# A minibinder and its variants against a peptidase S8/S53 domain-containing protein

The target was a peptidase S8/S53 domain-containing protein, possibly a single domain of it, and the binder was a 71-residue miniprotein. All structures and binding effects here were computed, and experiments might show otherwise.

Target sequence: MADHYGMRADAPPGWQVAVTRRPGTEPGSAARSADAEGDVTRPVLHACTRPMPADRGDFGSNVVDLLGPDDVFVALVDYGTEVADQGLFERQGMPRLAPSQFGPNRLQRPLPGLSASQHFFSSGGRAFCLFTVVGSHARRMASVPRAAALVSTIRITDRATLARQGGRP

Starting binder: MRELSETEKRILIGILRDFWRDMFPDEADEEEFEELLEMIGDGLDLDEIRERFSPGLYRFFLNIYRNLYRR

Computed backbone of the complex, before any changes:
């Protein structure tokens, strides 16, 4: 079976994984066809220790509000190849998650009791953001290793291999 | 402070839009957010951003910006 967008995970039991891309702004909008920056969509890998609604955002809207204290949500967001290996994305390789990297103030919206971490990196000539939310900051010593276990199963196809497979940007 | 290239500004603005669309609280309006993006495009000034924008929007911006330049 071919990977969706060159990302896959071999998740442990208890995880749901999905690799999708929200439909972009669509050509059907007669008002504006080049609403550029506000309408860009990106391929994402989502993983969660509970079922995820199909109607969810790239960084976990409609999911993170549902997390119980032992739950984890992971998003790997593909920023393409143009900006890989430089600037914000100069760090190489999938990050190793540690509980000390998690904080409630790392969430872009206040969510009582939750905490998150975010990492920008490149792998295989492709740029990514890894965004992880744990359902309880107080329990991060247990939940972050669960997230790390899931993340360790993630495989990213490099850009050259993806291009040979007739790849999708 | 290191100045951002035009490519870096575009990417920062895109990341801010991605997170705003998805998770921003109602503490700031969309008009204020667009003004912030314009200021970033014109030239990044942390003191001016702190002074001109609501505390919620400033915190939102800093959470992303700190990840750009953390070592």

The binder met the target with its first and fourth helices. On helix 1, I11 lay against target V83 and F89, I15 against Y79 and F120, and F19 against F59, Q108 and F131. Binder R10 formed a salt bridge with target E82, D18 hydrogen-bonded to target Y79, and D22 and M23 met the target loop around F59. On helix 4, F60, N63, N67 and L68 covered a target surface that included Q108, N105, F120 and L88.

Each step compared a binder variant with the baseline, the best design up to that point.

## Step 1: F19Q/N63D

In a word, the prediction for F19Q/N63D was worse. Binder F19 had rested among target F59, Q108 and F131, while N63 had hydrogen-bonded to the target backbone at N105 and L107. The variant could not be placed reliably, and neither substitution could be blamed individually. The starting design remained the baseline.

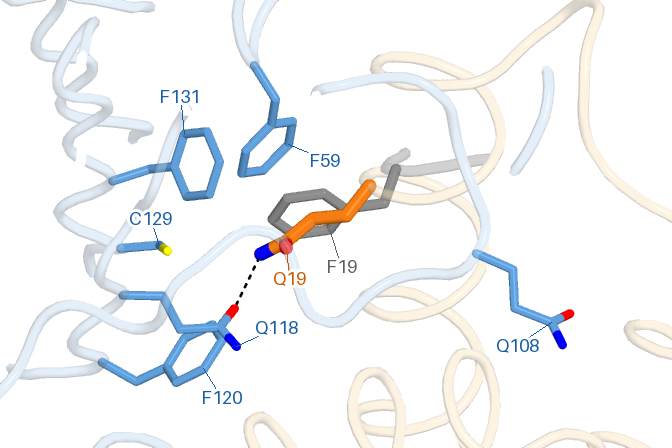
F19Q near target F59, Q108, Q118 and F131, with the old side chain gray, the new one orange and target residues blue. Throughout, dashed lines are the polar contacts of just the one model drawn; some don't hold up in repeat predictions, and the text doesn't count them.

## Step 2: F19I/F60N

The F19I/F60N variant roughly kept its predicted affinity. The smaller I19 retained target Q108 but lost F59 and F131, and N60 on helix 4 left target Q108 and only grazed P110. The binder shifted, bringing its N67 against target N105 and R106. These new contacts may have offset the losses, but the pair was not adopted.

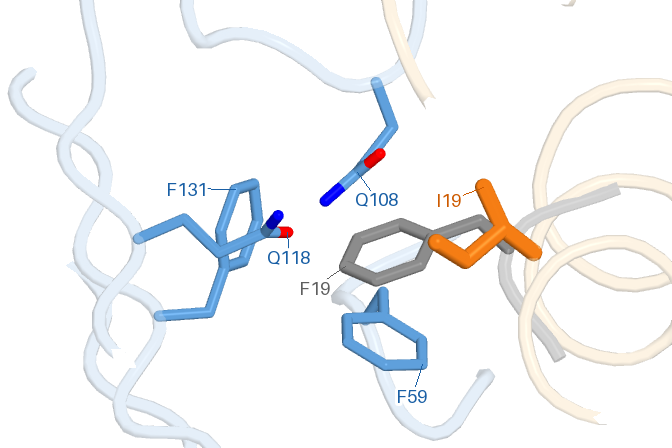
F19I beside target F59, Q108, Q118 and F131.

## Step 3: D22H/F24Y

The D22H/F24Y variant was one to drop, predicted to bind far worse. Binder D22 had hydrogen-bonded to the target backbone at F59, G60 and S61, and to the S61 side chain, whereas loop residue F24 had only brushed the target. No dependable arrangement emerged for the variant. A carboxylate suits a loop of backbone amides, so its loss was the likelier cause, though the pair did not isolate it.

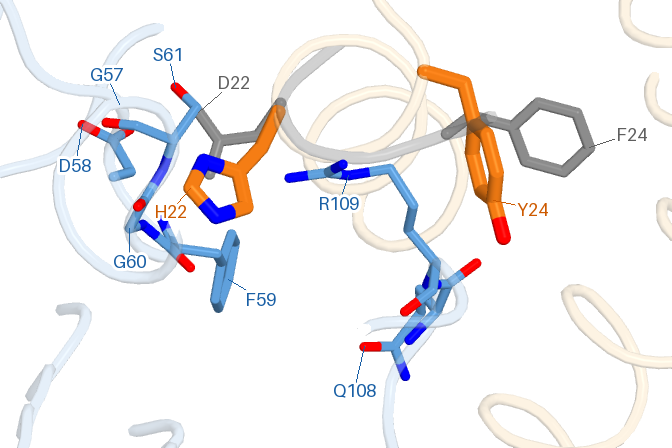
D22H/F24Y laid onto the baseline pose, with target G57 to S61, Q108 and R109.

## Step 4: P25I

Introducing P25I left predicted binding about steady. Neither proline nor isoleucine made lasting contact with the target from this position in the loop after helix 1, so the added hydrophobic surface apparently found no partner. Proline stayed.

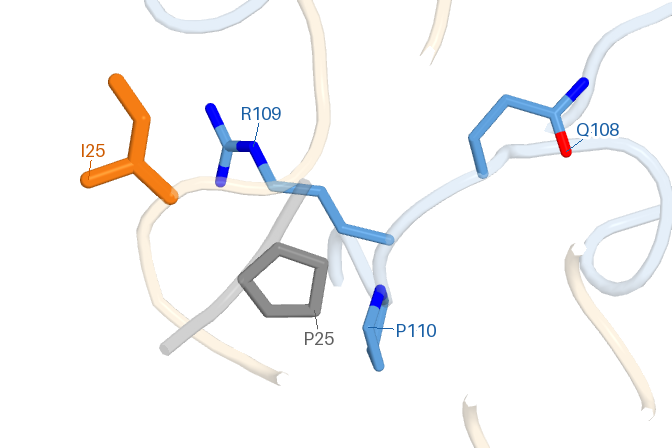
P25I with target Q108, R109 and P110.

## Step 5: F24N

The computed verdict on F24N was, in a word, better. Phenylalanine in this binder loop had skimmed target Q108 and R109, and asparagine skimmed only R109. The contacts did not explain the gain, although a small polar residue may have suited the loop better than a little-used aromatic ring. F24N entered the baseline.

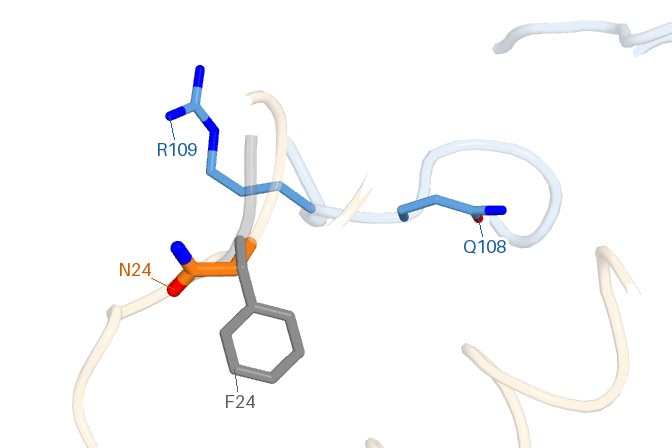
F24N beside target Q108 and R109.

## Step 6: N63D

The N63D variant lost predicted affinity. In the baseline, this helix 4 asparagine hydrogen-bonded to target Q108, Q118 and the backbone of R106; with aspartate, the binder's placement became uncertain. Aspartate has nearly the same shape but carries a charge and lacks the amide's hydrogen-bond donor, which probably mattered beside the target backbone. N63 was retained.

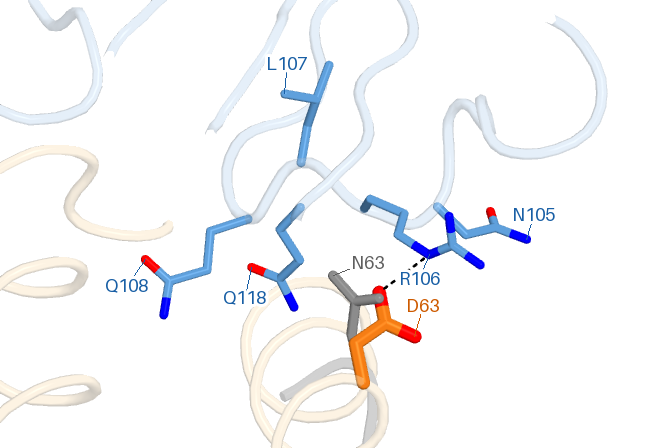
N63D among target N105, R106, L107, Q108 and Q118.

## Step 7: P25Y

P25Y was a substitution to discard, with weaker modelled binding. Binder P25 now lightly touched target Q108, while tyrosine found no consistent partner. So small a change in contact offered little explanation for the loss.

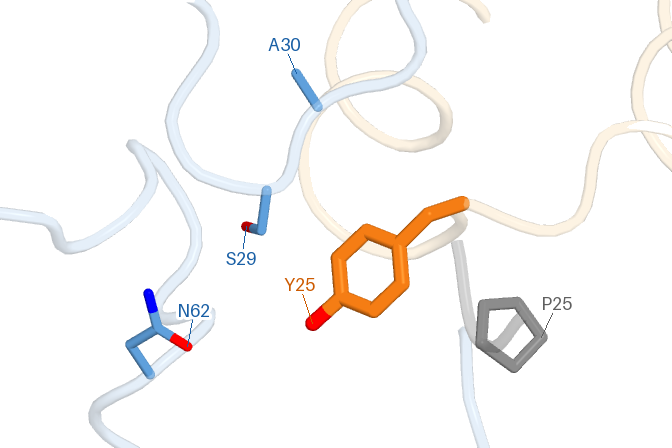
P25Y, with the old binder laid onto the new pose, near target S29, A30 and N62.

## Step 8: M23W

With M23W introduced, computed binding held about level. Methionine at the end of helix 1 had leaned on target R109. Tryptophan also reached target V64, L107, Q108, L111 and F131, and hydrogen-bonded to the backbone of F59. There appeared to be room for a large ring, but broader contact brought no advantage, and methionine stayed.

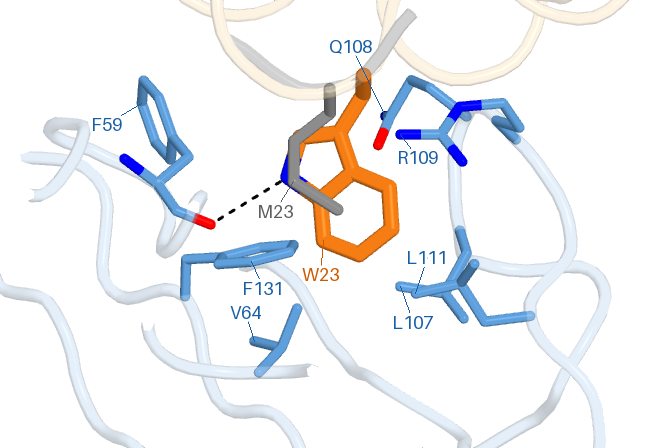
M23W among target F59, V64, L107, Q108, R109, L111 and F131.

## Step 9: F60Y

One word summed up the prediction for F60Y: neutral. Both rings lay against target Q108 from helix 4, and the added hydroxyl found no hydrogen bond to the target. Binder R70 also came near the like-charged target R106. The baseline was unchanged.

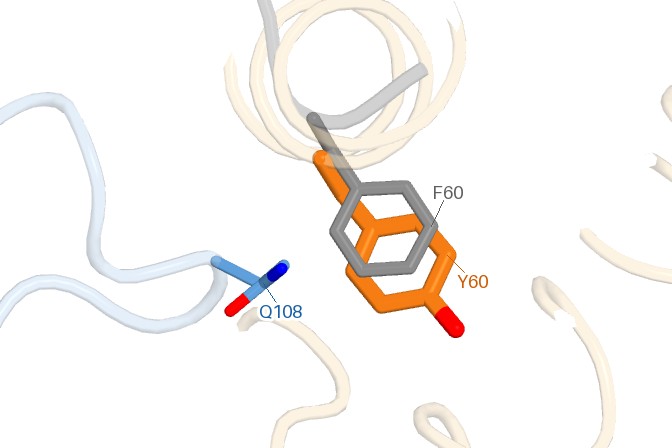
F60Y beside target Q108.

## Step 10: F19Q/R70D

The F19Q/R70D variant gained predicted affinity. On helix 1, Q19 gave up target F131 but stayed against F59 and formed hydrogen bonds to Q108 and Q118. Binder M23 gained contact with target S61 and Q108, and binder R59 with target N105. Position 70, in the binder's tail, had no stable target contact before or after.

An amide plausibly suited the target's glutamines better than a phenyl ring did, but the charge reversal could also have contributed. Together with step 6, this pointed to N63D as the likely liability in step 1. Both F19Q and R70D joined F24N in the baseline.

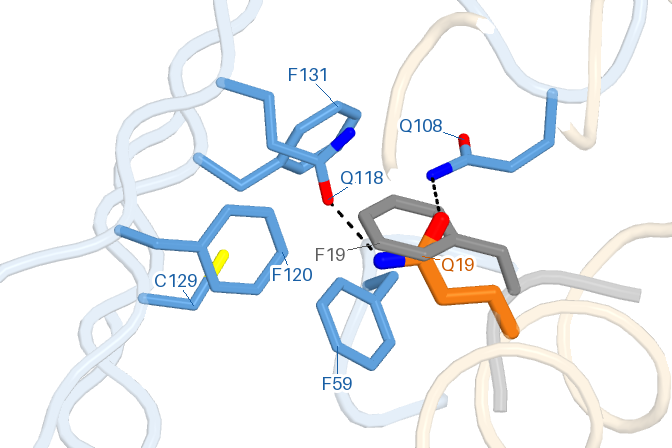
F19Q among target F59, Q108, Q118, F120 and F131.

## Step 11: D22K

The D22K variant was set aside, being predicted to bind far worse. Binder D22 had gripped the target loop from G57 to S61, and with lysine no trustworthy binding geometry was found. A long, positive side chain cannot accept hydrogen bonds from backbone amides, which probably cost the binder an anchor. Here the effect belonged to position 22 alone.

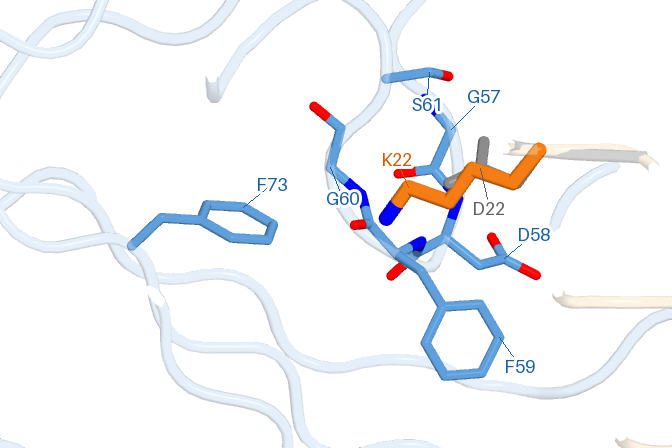
D22K laid onto the baseline pose, with target G57 to S61 and F73.

## Step 12: I64Y/N67F

Introducing I64Y/N67F gave looser modelled binding. On helix 4, Y64 kept isoleucine's contact with target F120 and added a hydrogen bond to Q118, while F67 met target Q118 in place of L88 and F120. Binder R21 gained a salt bridge to target D39, but binder I15, R59 and N63 lost contacts. The larger rings may have crowded this face of the helix. Neither was kept.

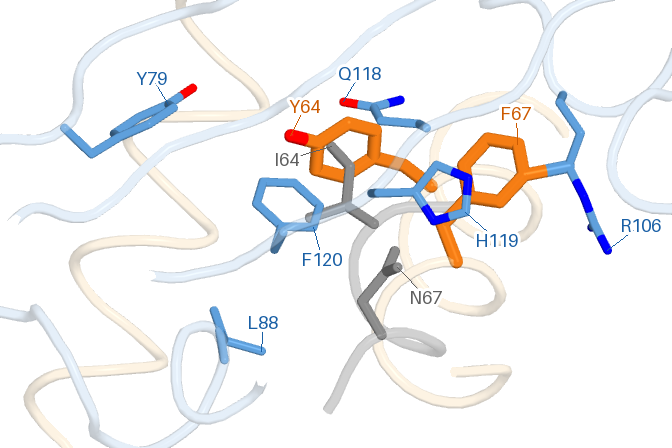
I64Y/N67F near target L88, R106, Q118 and F120.

## Step 13: E8R/D22H

Put briefly, E8R/D22H was predicted to be far worse. Binder E8, early in helix 1, had scarcely reached target G87, whereas D22 had held the target's F59 to S61 loop. The variant had no well-defined position on the target and was rejected. A role for E8R could not be excluded, but the result matched the other replacements of D22.

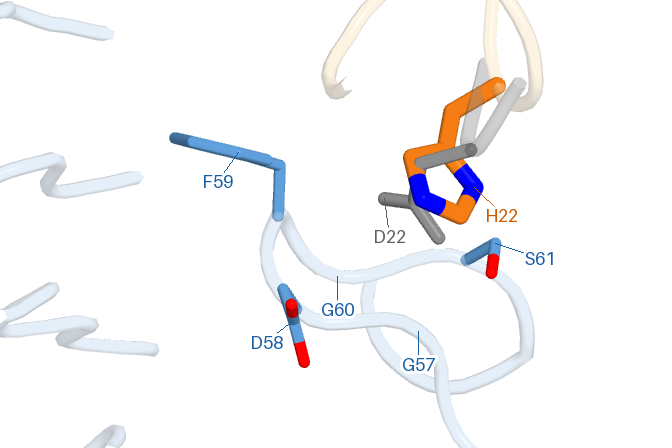
D22H laid onto the baseline pose, beside target G57 to S61.

## Step 14: N63L/N67I

The N63L/N67I variant lost computed affinity. On helix 4, L63 still touched target R106 but lacked asparagine's hydrogen bond to the N105 backbone, and I67 kept target F120 but lost L88. The salt bridge from binder D26 to target R109 also disappeared. The result fitted a need for a donor at position 63, although either substitution could have contributed. Both asparagines stayed.

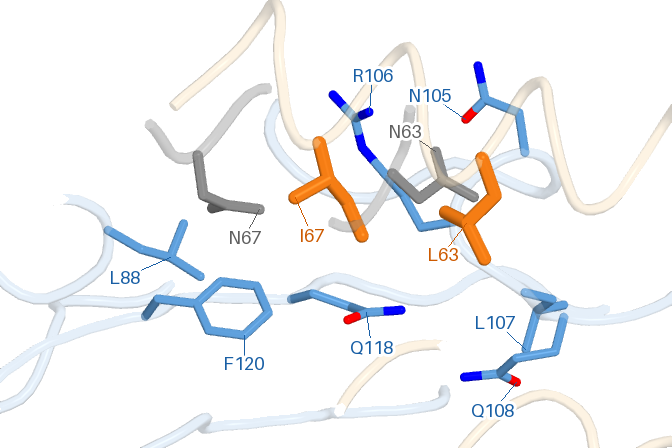
N63L/N67I near target L88, N105, R106 and F120.

## Step 15: F60N

The F60N variant was a keeper, predicted to bind better. Asparagine preserved the ring's contact with target Q108 and added a hydrogen bond to its backbone. Binder N24 also bonded to that backbone, and the backbone of M23 to target R109, although the salt bridge from binder D26 was lost.

A short amide seemed able to engage a backbone that phenylalanine and tyrosine had left unused. The same substitution had brought no net gain alongside F19I in step 2, so its neighbours may have mattered. F60N entered the baseline.

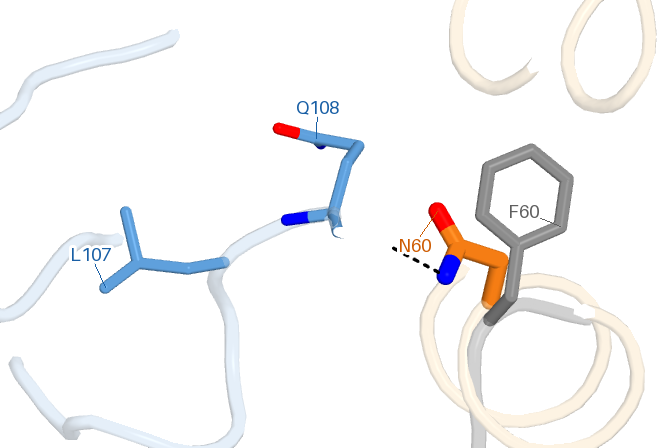
F60N beside target L107 and Q108.

## Step 16: M23W/N67E

With M23W/N67E in place, predicted binding was far looser. W23 again made broad contact and bonded to the backbone of target F59, while E67 on helix 4 exchanged target F120 for L88. Binder N24 and N63 lost hydrogen bonds to target Q108 and Q118 respectively, despite new polar contacts along helix 1. The earlier tolerance of M23W cast suspicion on N67E, but the baseline had since changed. Neither was carried forward.

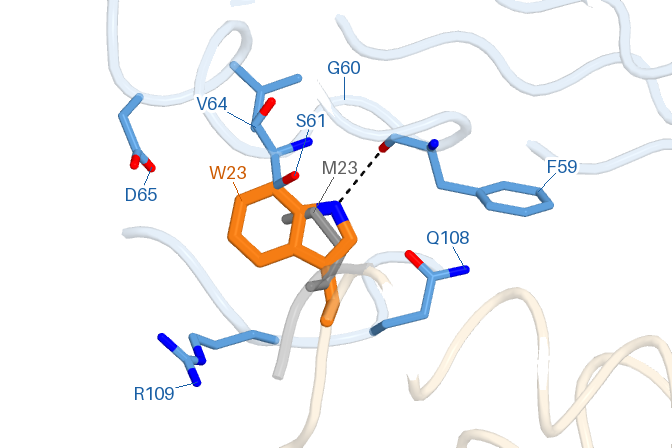
M23W among target F59, S61, V64, Q108 and R109.

## Step 17: I15V

The prediction for I15V was, in short, far worse. Valine still touched target Y79 and F120 from the middle of helix 1, but the binder shifted, and its M23 lost target S61, V64 and a backbone hydrogen bond to R109. Isoleucine's extra carbon may have set how the whole helix sat against the aromatic patch. I15 was retained.

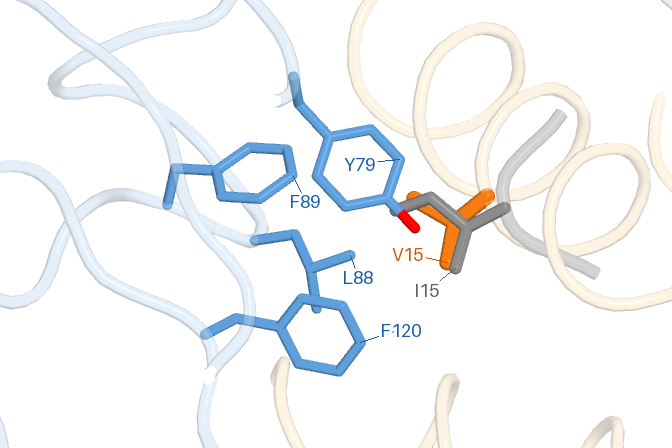
I15V among target Y79, L88, F89 and F120.

## Step 18: I11Y/R59S

The I11Y/R59S variant suffered a large loss of predicted affinity. On helix 1, Y11 kept target Y79 and V83 but lost F89, while binder position 59 only grazed target N105 with either residue. Farther away, binder M23 and N24 lost contacts, though D22 gained some. A poor fit of tyrosine in isoleucine's hydrophobic site was plausible but not separately tested. The baseline stood.

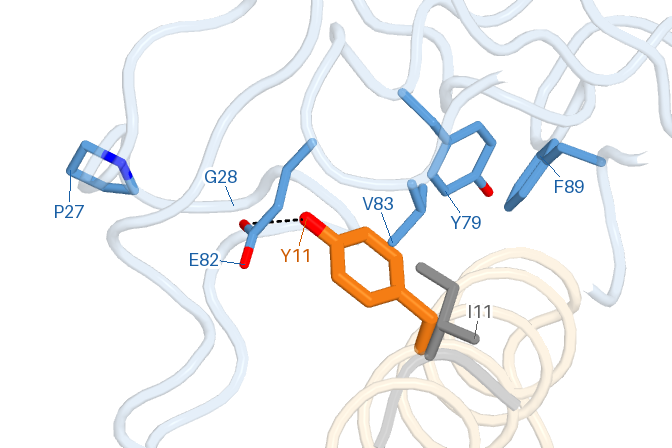
I11Y near target Y79, E82, V83 and F89.

## Step 19: D18E

D18E brought no clear gain or loss in modelled binding. Both acids formed a salt bridge from helix 1 to target R42, and the longer glutamate also rested against it. The shared charge may have made the difference in length unimportant. Aspartate stayed.

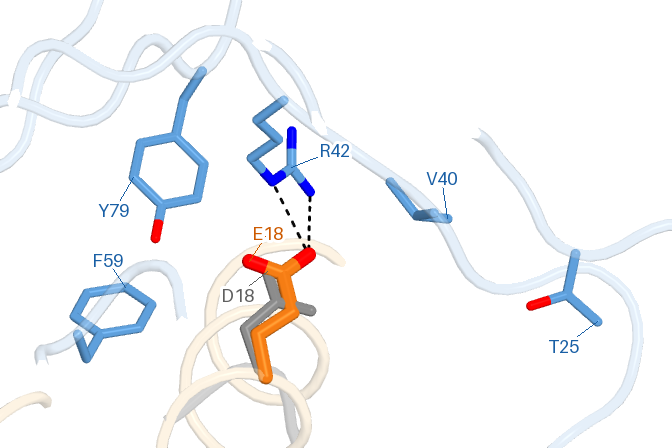
D18E near target V40, R42, F59 and Y79.

## The resulting design: F19Q/F24N/F60N/R70D

The best design of the series was the baseline set in step 15. It was predicted to bind far better than the start, and its interface was modelled with confidence.

Final binder: MRELSETEKRILIGILRDQWRDMNPDEADEEEFEELLEMIGDGLDLDEIRERFSPGLYRNFLNIYRNLYDR

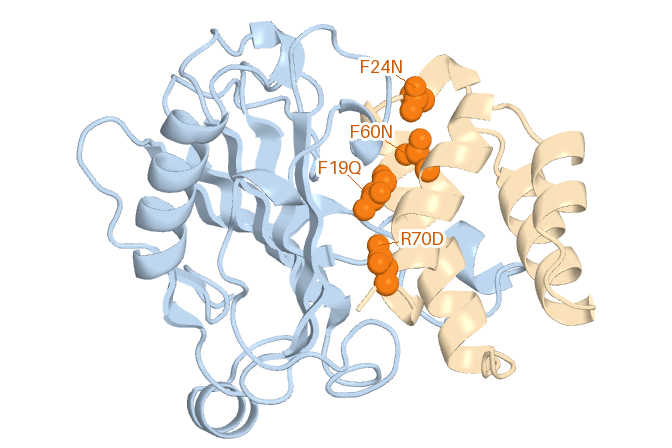
The whole final complex, with the target pale blue, the binder pale orange and the side chains of F19Q/F24N/F60N/R70D as orange spheres.

## What this target wanted from a binder

The predictions favored a first helix held by both hydrophobic and polar anchors. Isoleucines at binder positions 11 and 15 fitted the target patch of Y79, V83, F89 and F120, while aspartate at 22 bonded to the target loop from F59 to S61. Either acid served at binder position 18, opposite target R42, and methionine sufficed at 23.

Around target N105, Q108 and Q118, the predictions favored neutral amides: asparagine at binder positions 24, 60 and 63, and glutamine at 19, whose benefit was seen only together with R70D. Binder I64, N67 and L68 completed the interface over target F120 and L88.

The changes to avoid most clearly were replacing binder D22, shortening I15, making N63 acidic and placing tyrosine at 25. Tyrosine at 11 or 64, leucine at 63 and replacements of N67 were also disfavored, though only as members of pairs. No variant that introduced a large aromatic residue improved predicted binding, even when it touched more of the target.